# Substitutions in a nanobody against holo-[acyl-carrier-protein] synthase

The target was holo-[acyl-carrier-protein] synthase from Clostridium beijerinckii.

Target sequence: MIIGIGTDIIEISRIERAIQRTNTFIERSFTCNEIAYFKLKGFKGNVVAGNFAAKEAISKAIGTGFRGFGLKDIEILRNELGKPIVNLSDKIYNLLEIKEFNMHVSISHSNENAIAYAVMEAI

Starting nanobody, numbered sequentially rather than by an antibody scheme: EVQLVESGGGLVQPGGSLTLSCAASGFTFSDFNLAWYRQAPGKKRELVAFIDEDGDIDYMDSVKGRFTISRDNAKNSVYLQMNSLRAEDTAVYYCAAASPDVEPISWGQGTLVTVSS

Folding the sequences together gives this model.
């Protein structure tokens, strides 16, 4: 049963400016494993923006926005086929009434924008 | 097709050394970023060492000073020299290759390193 849906669209240039404006944006917003993935992909703006949009989409699917948890509590990696895989911190599970669910994410981009779509599915 | 083949894993005593090798084919090796990841039983795969196309290197903190990553673009190979091995270094080690413009990340099959008395 679907219990939440979220989407987010973000300008890639906005993310690129945030990276340039402060050295701490990446470390405050992403996990070590996400940063390793960005390094492998050459720190391309579309890749970083895609992960950022996915975190925003997930917060909307949960229905609270970033209340009681932050960006680093949501980790977006890729499996061997390149599919986004979502890991949520225990902090998020502790805030939710429903403890057993799957979080699915799809990410796409154009030259200028990244979009993410999140589906929260009860087990 | 992109292929990565790891070798050099095995059983070694604590304090010992191993050299892992990863032979690559099917892409322009010099254009790719290379990394070694490891995965212990019941744990997430984690970055161990990274070397980009320009030769810039990074290591996870627990292996700094013990492990050395290198690449040989003439041989299409990336290496991990592992010294002063500890029990916690026991894992399957994976070679990874990526380029900004090529999806997905390419992975090898893995090579097992066991550090045990």
């Amino acid at each position: 049963m679907i219990i939440g849906i979220g989407t987010d669209i973000i300008e890639i240039s906005r993310i690129e400016r945030a990276i340039q404006r402060t050295n701490t944006f990446i470390e405050r917003s992403f996990t070590c494993n996400e940063i390793a993935y960005f390094k492998l992909k050459g720190f391309k703006g579309n890749v970083v923006a895609g992960n950022f949009a996915a975190k925003e989409a997930i917060s909307k699917a949960i229905g609270t926005g970033f209340r009681g948890f932050g960006l680093k509590d949501i980790e977006i990696l890729r499996n061997e086929l390149g599919k986004p895989i979502v890991n949520l911190s225990d902090k998020i599970y502790n805030l939710l009434e429903i403890k057993e669910f799957n979080m699915h994410v799809s990410i796409s981009h154009s030259n200028e924008n990244a979009i993410a779509y999140a589906v929260m599915e009860a087990i | 097709e992109v292929q990565l083949v790891e070798s050099g894993g095995g059983l070694v005593q604590p304090g010992g050394s191993l050299t892992l090798s990863c032979a690559a084919s099917g892409f322009t090796f010099s254009d790719f970023n290379l990394a070694w990841y490891r995965q212990a039983p019941g744990k997430k795969r984690e970055l161990v060492a990274f070397i980009d196309e320009d030769g810039d290197i990074d290591y996870m903190d627990s292996v700094k000073g013990r492990f050395t990553i290198s690449r040989d673009n003439a041989k299409n190979s990336v290496y991990l020299q592992m010294n002063s091995l500890r029990a916690e270094d026991t894992a399957v080690y994976y070679c990874a290759a990526a380029s900004p413009d090529v999806e997905p990340i390419s992975w090898g099959q893995g090579t097992l390193v066991t550090v045990s008395s």

All structures and binding effects here were predicted by computer, not measured at the bench.

## Candidate 1: Asp99 and Ser103

The binder received aspartate in place of Ser99 and serine in place of Glu103, both in CDR3. Ser99 had made a backbone hydrogen bond to target Lys41, which Glu103 only grazed.

Checked in silico, the pair looked like a downgrade. No reliable bound arrangement emerged, so contacts could not explain why.

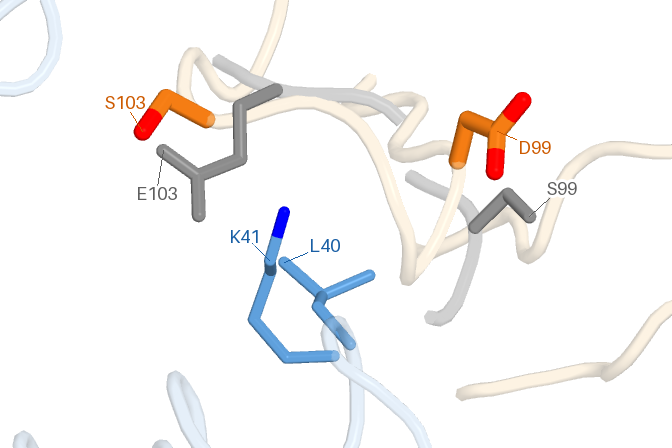
Asp99 and Ser103 with target Leu40 and Lys41, showing old side chains in gray, new ones in orange and target residues in blue. Throughout, dashed lines are the polar contacts of just the one model drawn; some don't hold up in repeat predictions, and the text doesn't count them.

## Candidate 2: Ile33 and Met99

Next came isoleucine in place of Asn33 in CDR1 and methionine in place of Ser99. Binder Asn33 had rested against target Leu40 and hydrogen-bonded to its backbone, while Ser99 bonded to neighboring Lys41.

The predicted effect was weaker binding, with no dependable pose. Isoleucine's side chain cannot hydrogen-bond, which may have contributed.

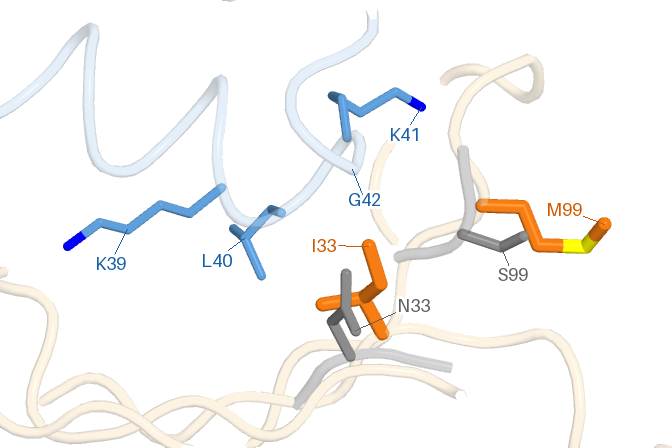
Ile33 and Met99 with target residues Lys39 through Gly42.

## Candidate 3: Leu100 and Thr102

CDR3 took leucine in place of Pro100 and threonine in place of Val102. The proline had lain against target Lys41 and Lys44, and the valine had a backbone hydrogen bond to Lys41.

Once both were introduced, the modelled interaction weakened and the binder's placement became uncertain. Proline restricts the backbone, so removing it may have loosened the loop.

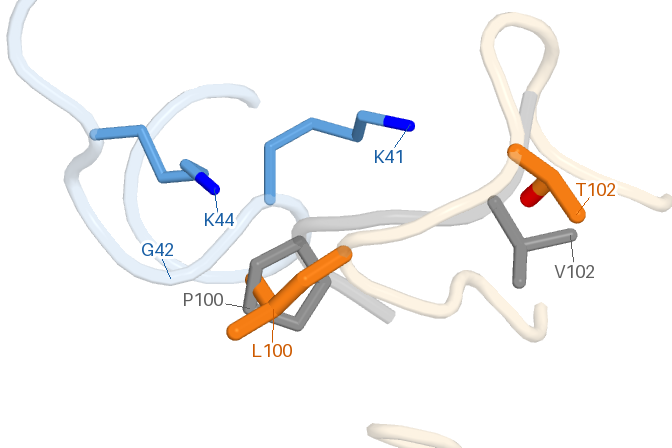
Leu100 and Thr102 with target Lys41, Gly42 and Lys44.

## Candidate 4: Leu100 and Gly104

Here leucine in place of Pro100 accompanied glycine in place of Pro104. The first proline had contacted target Lys41 and Lys44, the second target Leu81.

Carrying both, the binder was predicted to be impaired relative to the running best. Without a trustworthy pose, neither substitution could be singled out.

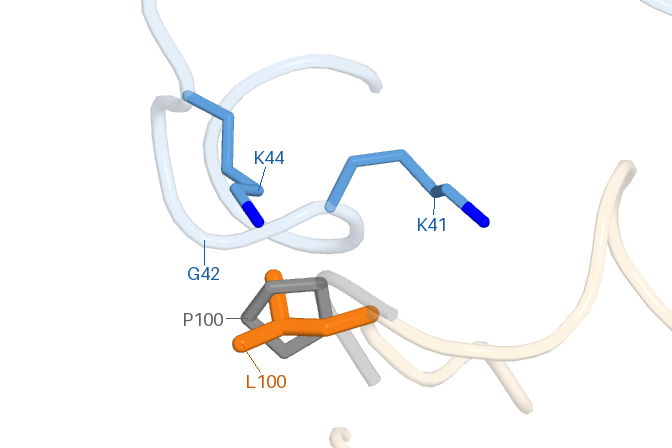
Leu100 with target Lys41, Gly42 and Lys44.

## Candidate 5: Phe35 and Asp50

This candidate had phenylalanine in place of Ala35 in CDR1 and aspartate in place of Phe50 in CDR2. Ala35 had just reached target Leu40, while Phe50 pressed against Lys39 and Leu40.

By prediction, the pair probably impaired binding severely, and no clear pose remained. A charge beside leucine is costly to bury, and the new ring at position 35 may have lacked room.

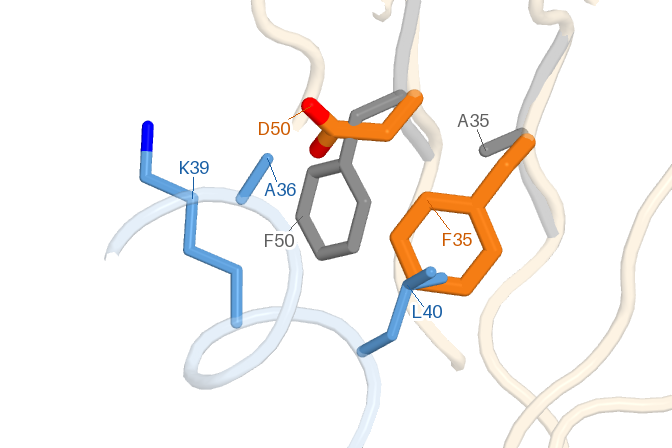
Asp50 and Phe35, overlaid on the earlier design's pose, with target Ala36, Lys39 and Leu40.

## Candidate 6: Tyr99 and Glu101

The substitutions were tyrosine in place of Ser99 and glutamate in place of Asp101. Ser99 had bonded to target Lys41, and Asp101 formed a salt bridge with target Lys44.

As modelled, this variant may well have bound far less tightly than the running best. Its contacts were unresolved. Glutamate kept the charge, so added size at either position seemed a likelier cause.

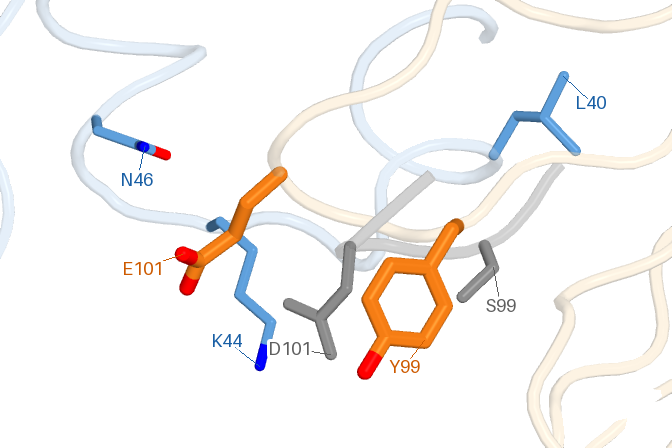
Glu101 and Tyr99 with target Leu40, Lys44 and Asn46.

## Candidate 7: Phe33 and Gln99

The binder took phenylalanine in place of Asn33 and glutamine in place of Ser99. The originals had hydrogen-bonded to target Leu40 and Lys41, respectively.

The in silico check showed a major downgrade, with no settled placement. Larger side chains may have prevented the close approach those bonds required.

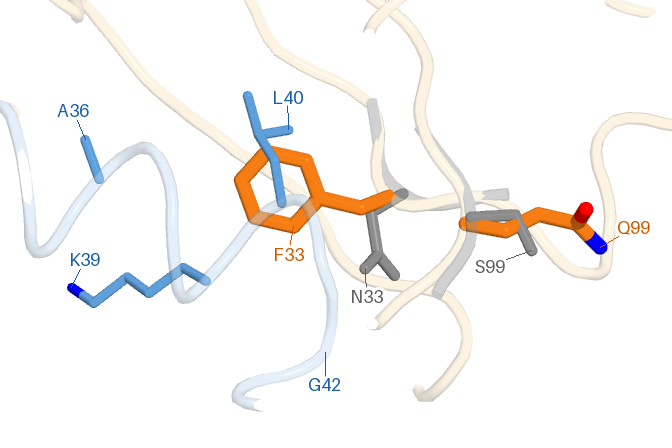
Phe33 and Gln99, overlaid on the earlier design's pose, with target Ala36, Lys39, Leu40 and Gly42.

## Candidate 8: Gln58 and Trp103

Glutamine in place of Asp58 in CDR2 came with tryptophan in place of Glu103. Asp58 had formed a salt bridge with target Lys39, while Glu103 skimmed target Lys41.

The likely effect, as computed, was much weaker binding. The geometry was uncertain, but neutral glutamine cannot form that salt bridge, a plausible part of the loss.

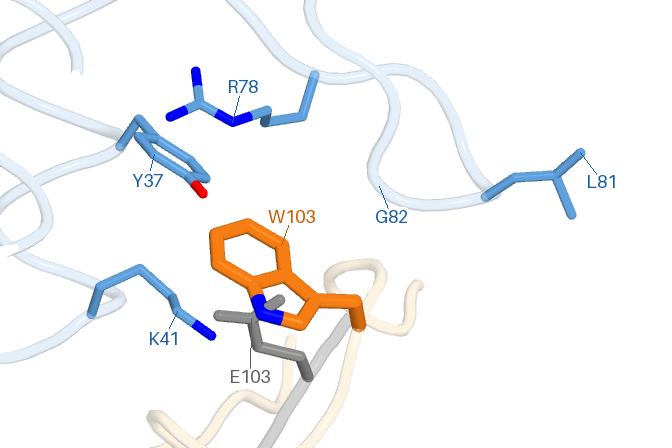
Trp103 with target Tyr37, Lys41, Arg78, Leu81 and Gly82.

## Candidate 9: Gln99 and Gly100

Adjacent CDR3 positions changed, with glutamine in place of Ser99 and glycine in place of Pro100. Both originals had engaged target Lys41, and the proline also met target Lys44.

With these introduced, the predicted interaction weakened sharply and lacked a credible pose. The loop may have lost the shape that fitted around Lys41.

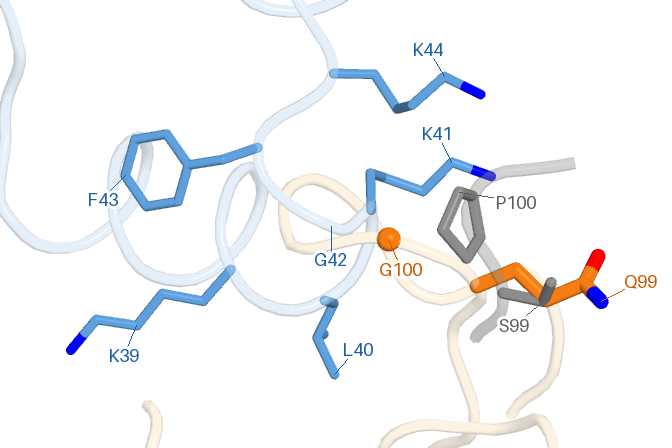
Gln99 and Gly100, overlaid on the earlier design's pose, with target residues Lys39 through Lys44.

## Candidate 10: Asp99 and Met104

Aspartate in place of Ser99 returned, alongside methionine in place of Pro104. The serine had bonded to target Lys41, and the proline leaned on target Leu81.

Carrying these, the binder was heavily impaired in predicted binding. No usable contacts emerged to explain the size of the drop.

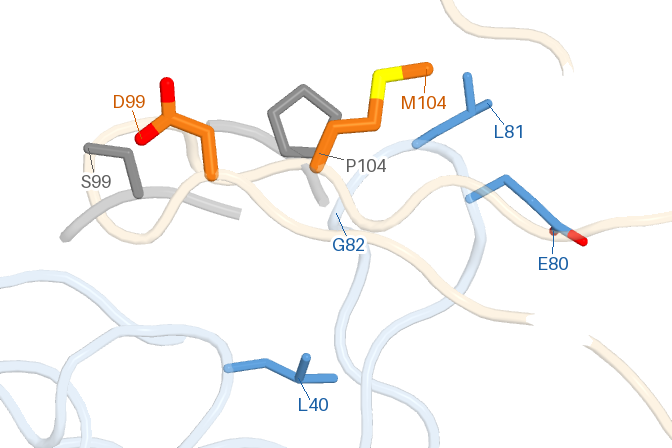
Met104 and Asp99 with target Leu40, Glu80, Leu81 and Gly82.

## Candidate 11: Ala58 and Asn104

This one combined alanine in place of Asp58, the partner of target Lys39, with asparagine in place of Pro104, which had sat against target Leu81.

The pair probably impaired binding, according to the computation. No pose was convincing, though the missing negative charge at position 58 was again a suspect.

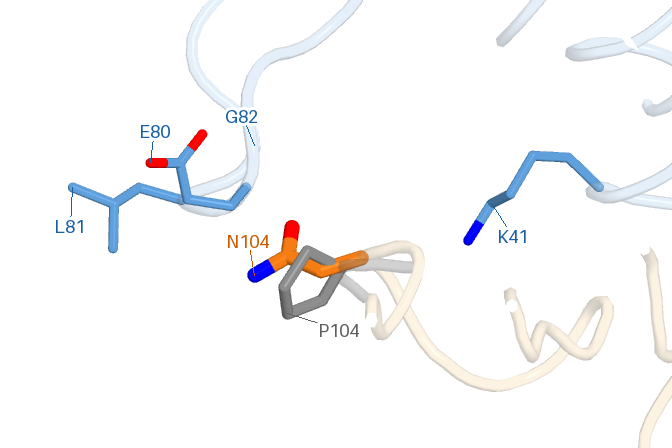
Asn104 with target Lys41, Glu80, Leu81 and Gly82.

## Candidate 12: Tyr58 and Ser100

The binder received tyrosine in place of Asp58 and serine in place of Pro100. Asp58 had paired with target Lys39, while Pro100 nestled against target Lys41 and Lys44.

This variant was expected to bind far less tightly than the running best and could not be placed reliably. It may have paid for losing both a salt bridge and loop rigidity.

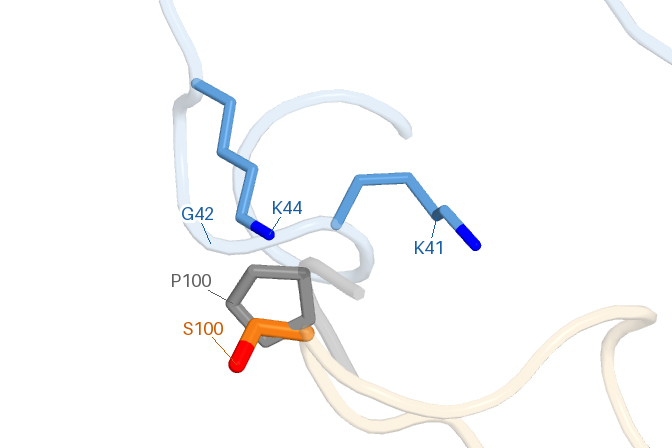
Ser100 with target Lys41, Gly42 and Lys44.

## Candidate 13: Gln58 and Phe98

Glutamine in place of Asp58 was paired with phenylalanine in place of Ala98 in CDR3. Their predecessors had contacted target Lys39 and Leu40, respectively.

Checked in silico, this looked like a steep downgrade, without a well-defined complex. Besides the lost charge, a ring may have overfilled the space alanine occupied beside Leu40.

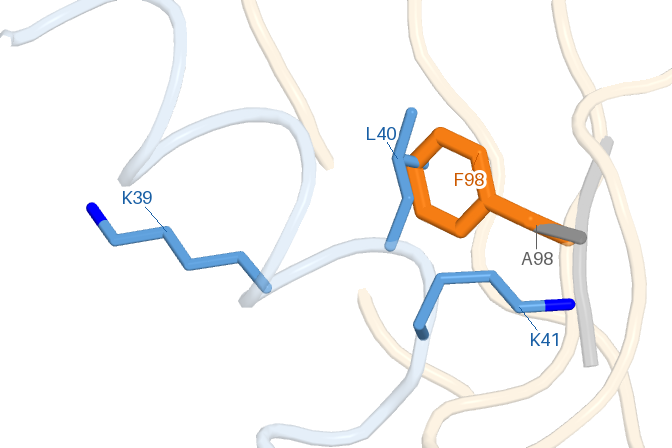
Phe98, overlaid on the earlier design's pose, with target Lys39, Leu40 and Lys41.

## Candidate 14: Pro103 and Gly104

The running best, still the starting nanobody, took proline in place of Glu103 and glycine in place of Pro104. Glu103 had grazed target Lys41, and Pro104 rested on target Leu81.

The predicted effect was stronger binding, and both substitutions were carried forward. Pro103 lightly touched target Lys41, Glu80, Leu81 and Gly82, while Gly104 brushed Lys41, Asn79, Glu80 and Gly82. The salt bridge from binder Lys44 to target Glu75 disappeared.

Such faint contacts hardly explained the gain. Perhaps an earlier proline followed by flexible glycine let CDR3 turn more comfortably beside the target's Glu80 and Leu81 loop.

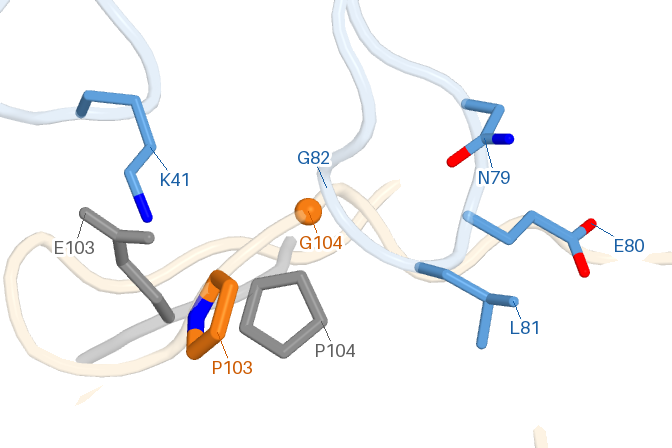
Gly104 and Pro103 with target Lys41 and Asn79 through Gly82.

## Candidate 15: Asn50 and Asp102

The new running best received asparagine in place of Phe50 and aspartate in place of Val102. Phe50 had covered target Lys39 and Leu40, and Val102 had its backbone bond to target Lys41.

Once these were introduced, the computed interaction weakened greatly, leaving no reliable pose. As in candidate 5, swapping the ring for a small polar group may have removed important hydrophobic packing.

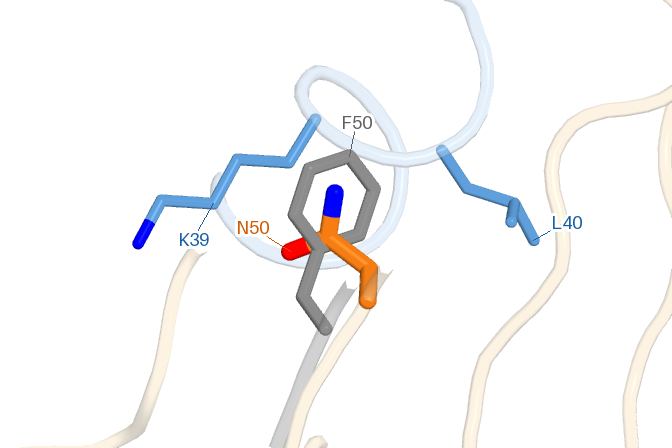
Asn50 with target Lys39 and Leu40.

## Candidate 16: Tyr58 and Asn100

Tyrosine in place of Asp58 now came with asparagine in place of Pro100. The aspartate had bridged to target Lys39, and the proline contacted target Lys41 and Lys44.

Carrying both, the binder was predicted to be badly impaired against the running best. Its placement was unclear, but the result echoed candidate 12, suggesting that at least one of these residues still mattered.

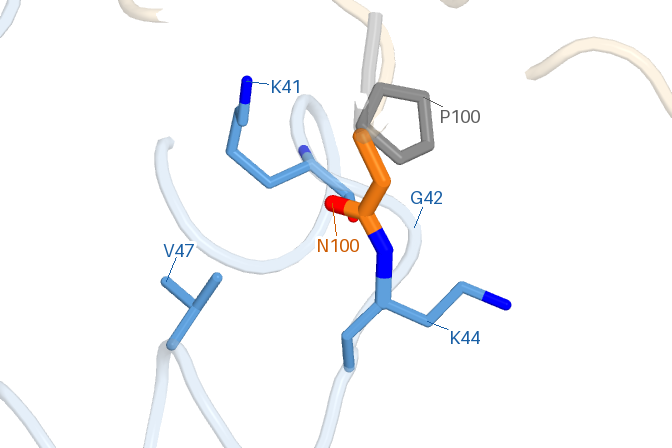
Asn100 with target Lys41, Gly42, Lys44 and Val47.

## Candidate 17: Gln103 and Asn104

CDR3 took glutamine in place of Pro103 and asparagine in place of Gly104. Both had made light contact with target Lys41 and the stretch around Glu80.

The pair probably impaired binding, going by the prediction. Gln103 made a backbone hydrogen bond to target Lys41, and Asn104 skimmed target Glu80, Leu81 and Gly82. Binder Asn33 gained a bond to the backbone of target Lys39, and binder Lys44 regained target Glu75, but binder Tyr37 lost its packing against target Ala36.

Extra polar contacts thus did not ensure a better design. Loop shape or the lost packing may have mattered more.

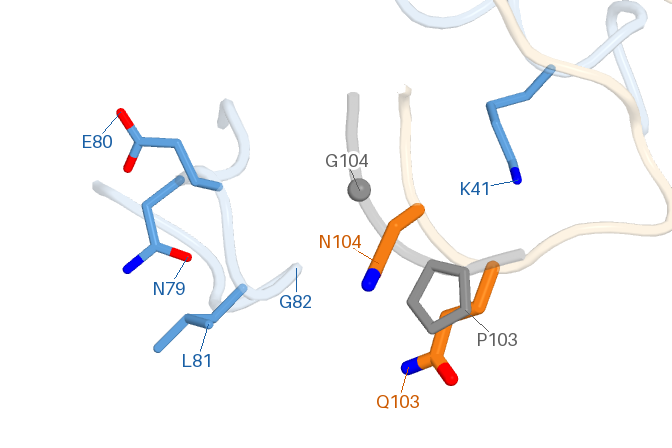
Asn104 and Gln103 with target Lys41 and Asn79 through Gly82.

## Candidate 18: Lys30 and Thr102

The substitutions were lysine in place of Ser30 in CDR1 and threonine in place of Val102. Ser30 had no consistent target contact, while Val102 made the backbone bond to target Lys41.

As modelled, this variant may well have bound far more tightly than the running best, which it replaced. Lys30 found no steady partner either, and Thr102 kept the backbone bond. Binder Pro100 gained a backbone hydrogen bond to target Lys41, and Pro103 settled against target Leu81.

Threonine is branched like valine but more polar, and may have helped seat the loop. It had also appeared in the unfavorable candidate 3, though without Pro100, so any benefit could depend on context. A longer-range effect of Lys30 could not be excluded.

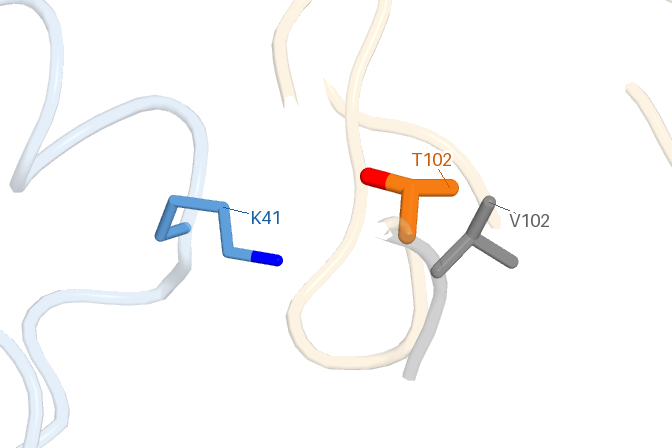
Thr102 with target Lys41.

## Candidate 19: Thr99 and Leu105

The binder received threonine in place of Ser99 and leucine in place of Ile105. Ser99 had its backbone bond to target Lys41, and Ile105 lay against target Tyr37 and Leu40.

Checked in silico, the pair looked like a large downgrade and was dropped. Both new residues kept those contacts, binder Ala35 now packed against target Leu40, and Thr102 added a hydrogen bond to target Lys41. However, binder Trp107 lost its backbone bond to target Glu80. Altered branching may have shifted the loop, though the contacts did not clearly account for so large a loss.

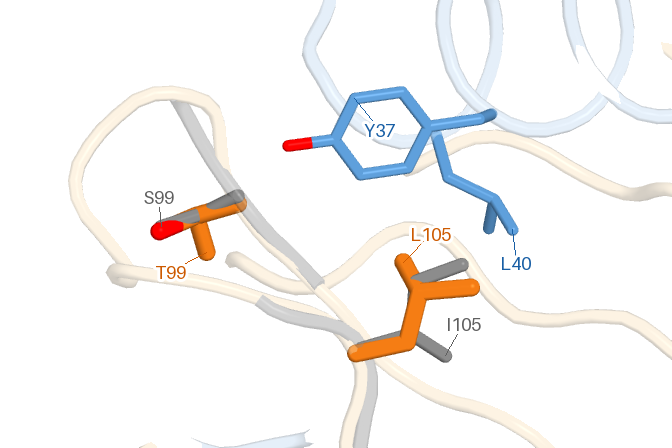
Leu105 and Thr99 with target Tyr37 and Leu40.

## The overall best design

Candidate 18 came out best, with this sequence: EVQLVESGGGLVQPGGSLTLSCAASGFTFKDFNLAWYRQAPGKKRELVAFIDEDGDIDYMDSVKGRFTISRDNAKNSVYLQMNSLRAEDTAVYYCAAASPDTPGISWGQGTLVTVSS

It differed from the start by Lys30, Thr102, Pro103 and Gly104. Its predicted binding was far better, with moderate confidence in the modelled interface.

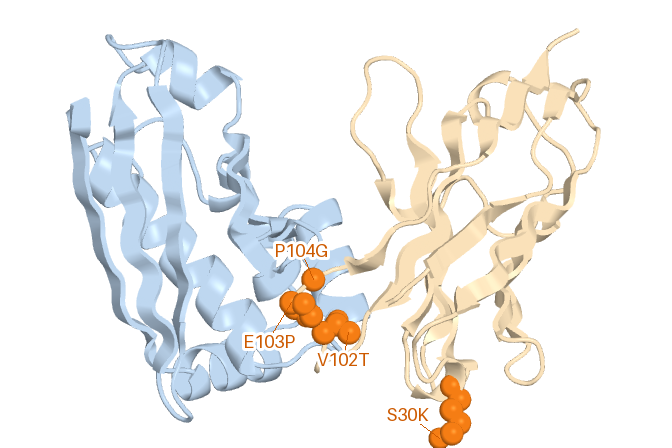
The whole final complex, with the target pale blue, the binder pale orange and side chains that differ from the start as orange spheres.

## What this target wants from a binder

The predictions favored hydrophobic cover for the target helix around Leu40. Binder Tyr37, Phe50, small Ala98 and Ile105 surrounded that leucine, while binder Tyr37 and Leu47 met target Ala36. Polar anchors completed the patch, with binder Asn33 bonding to the Leu40 backbone and acidic Asp58 pairing with target Lys39.

In CDR3, they favored small Ser99, rigid Pro100 and polar Thr102, all making backbone hydrogen bonds to target Lys41. Pro103, followed by glycine, lay against target Leu81, and framework Trp107 engaged target Glu80. The starting salt bridges from binder Lys44 and Asp101 were absent from the best design and appeared dispensable.

Since substitutions always came in pairs, these preferences remained inferences. The predictions argued against enlarging binder positions 35, 98 or 99, making 33 hydrophobic or 50 small and polar, neutralizing Asp58, or replacing Pro100.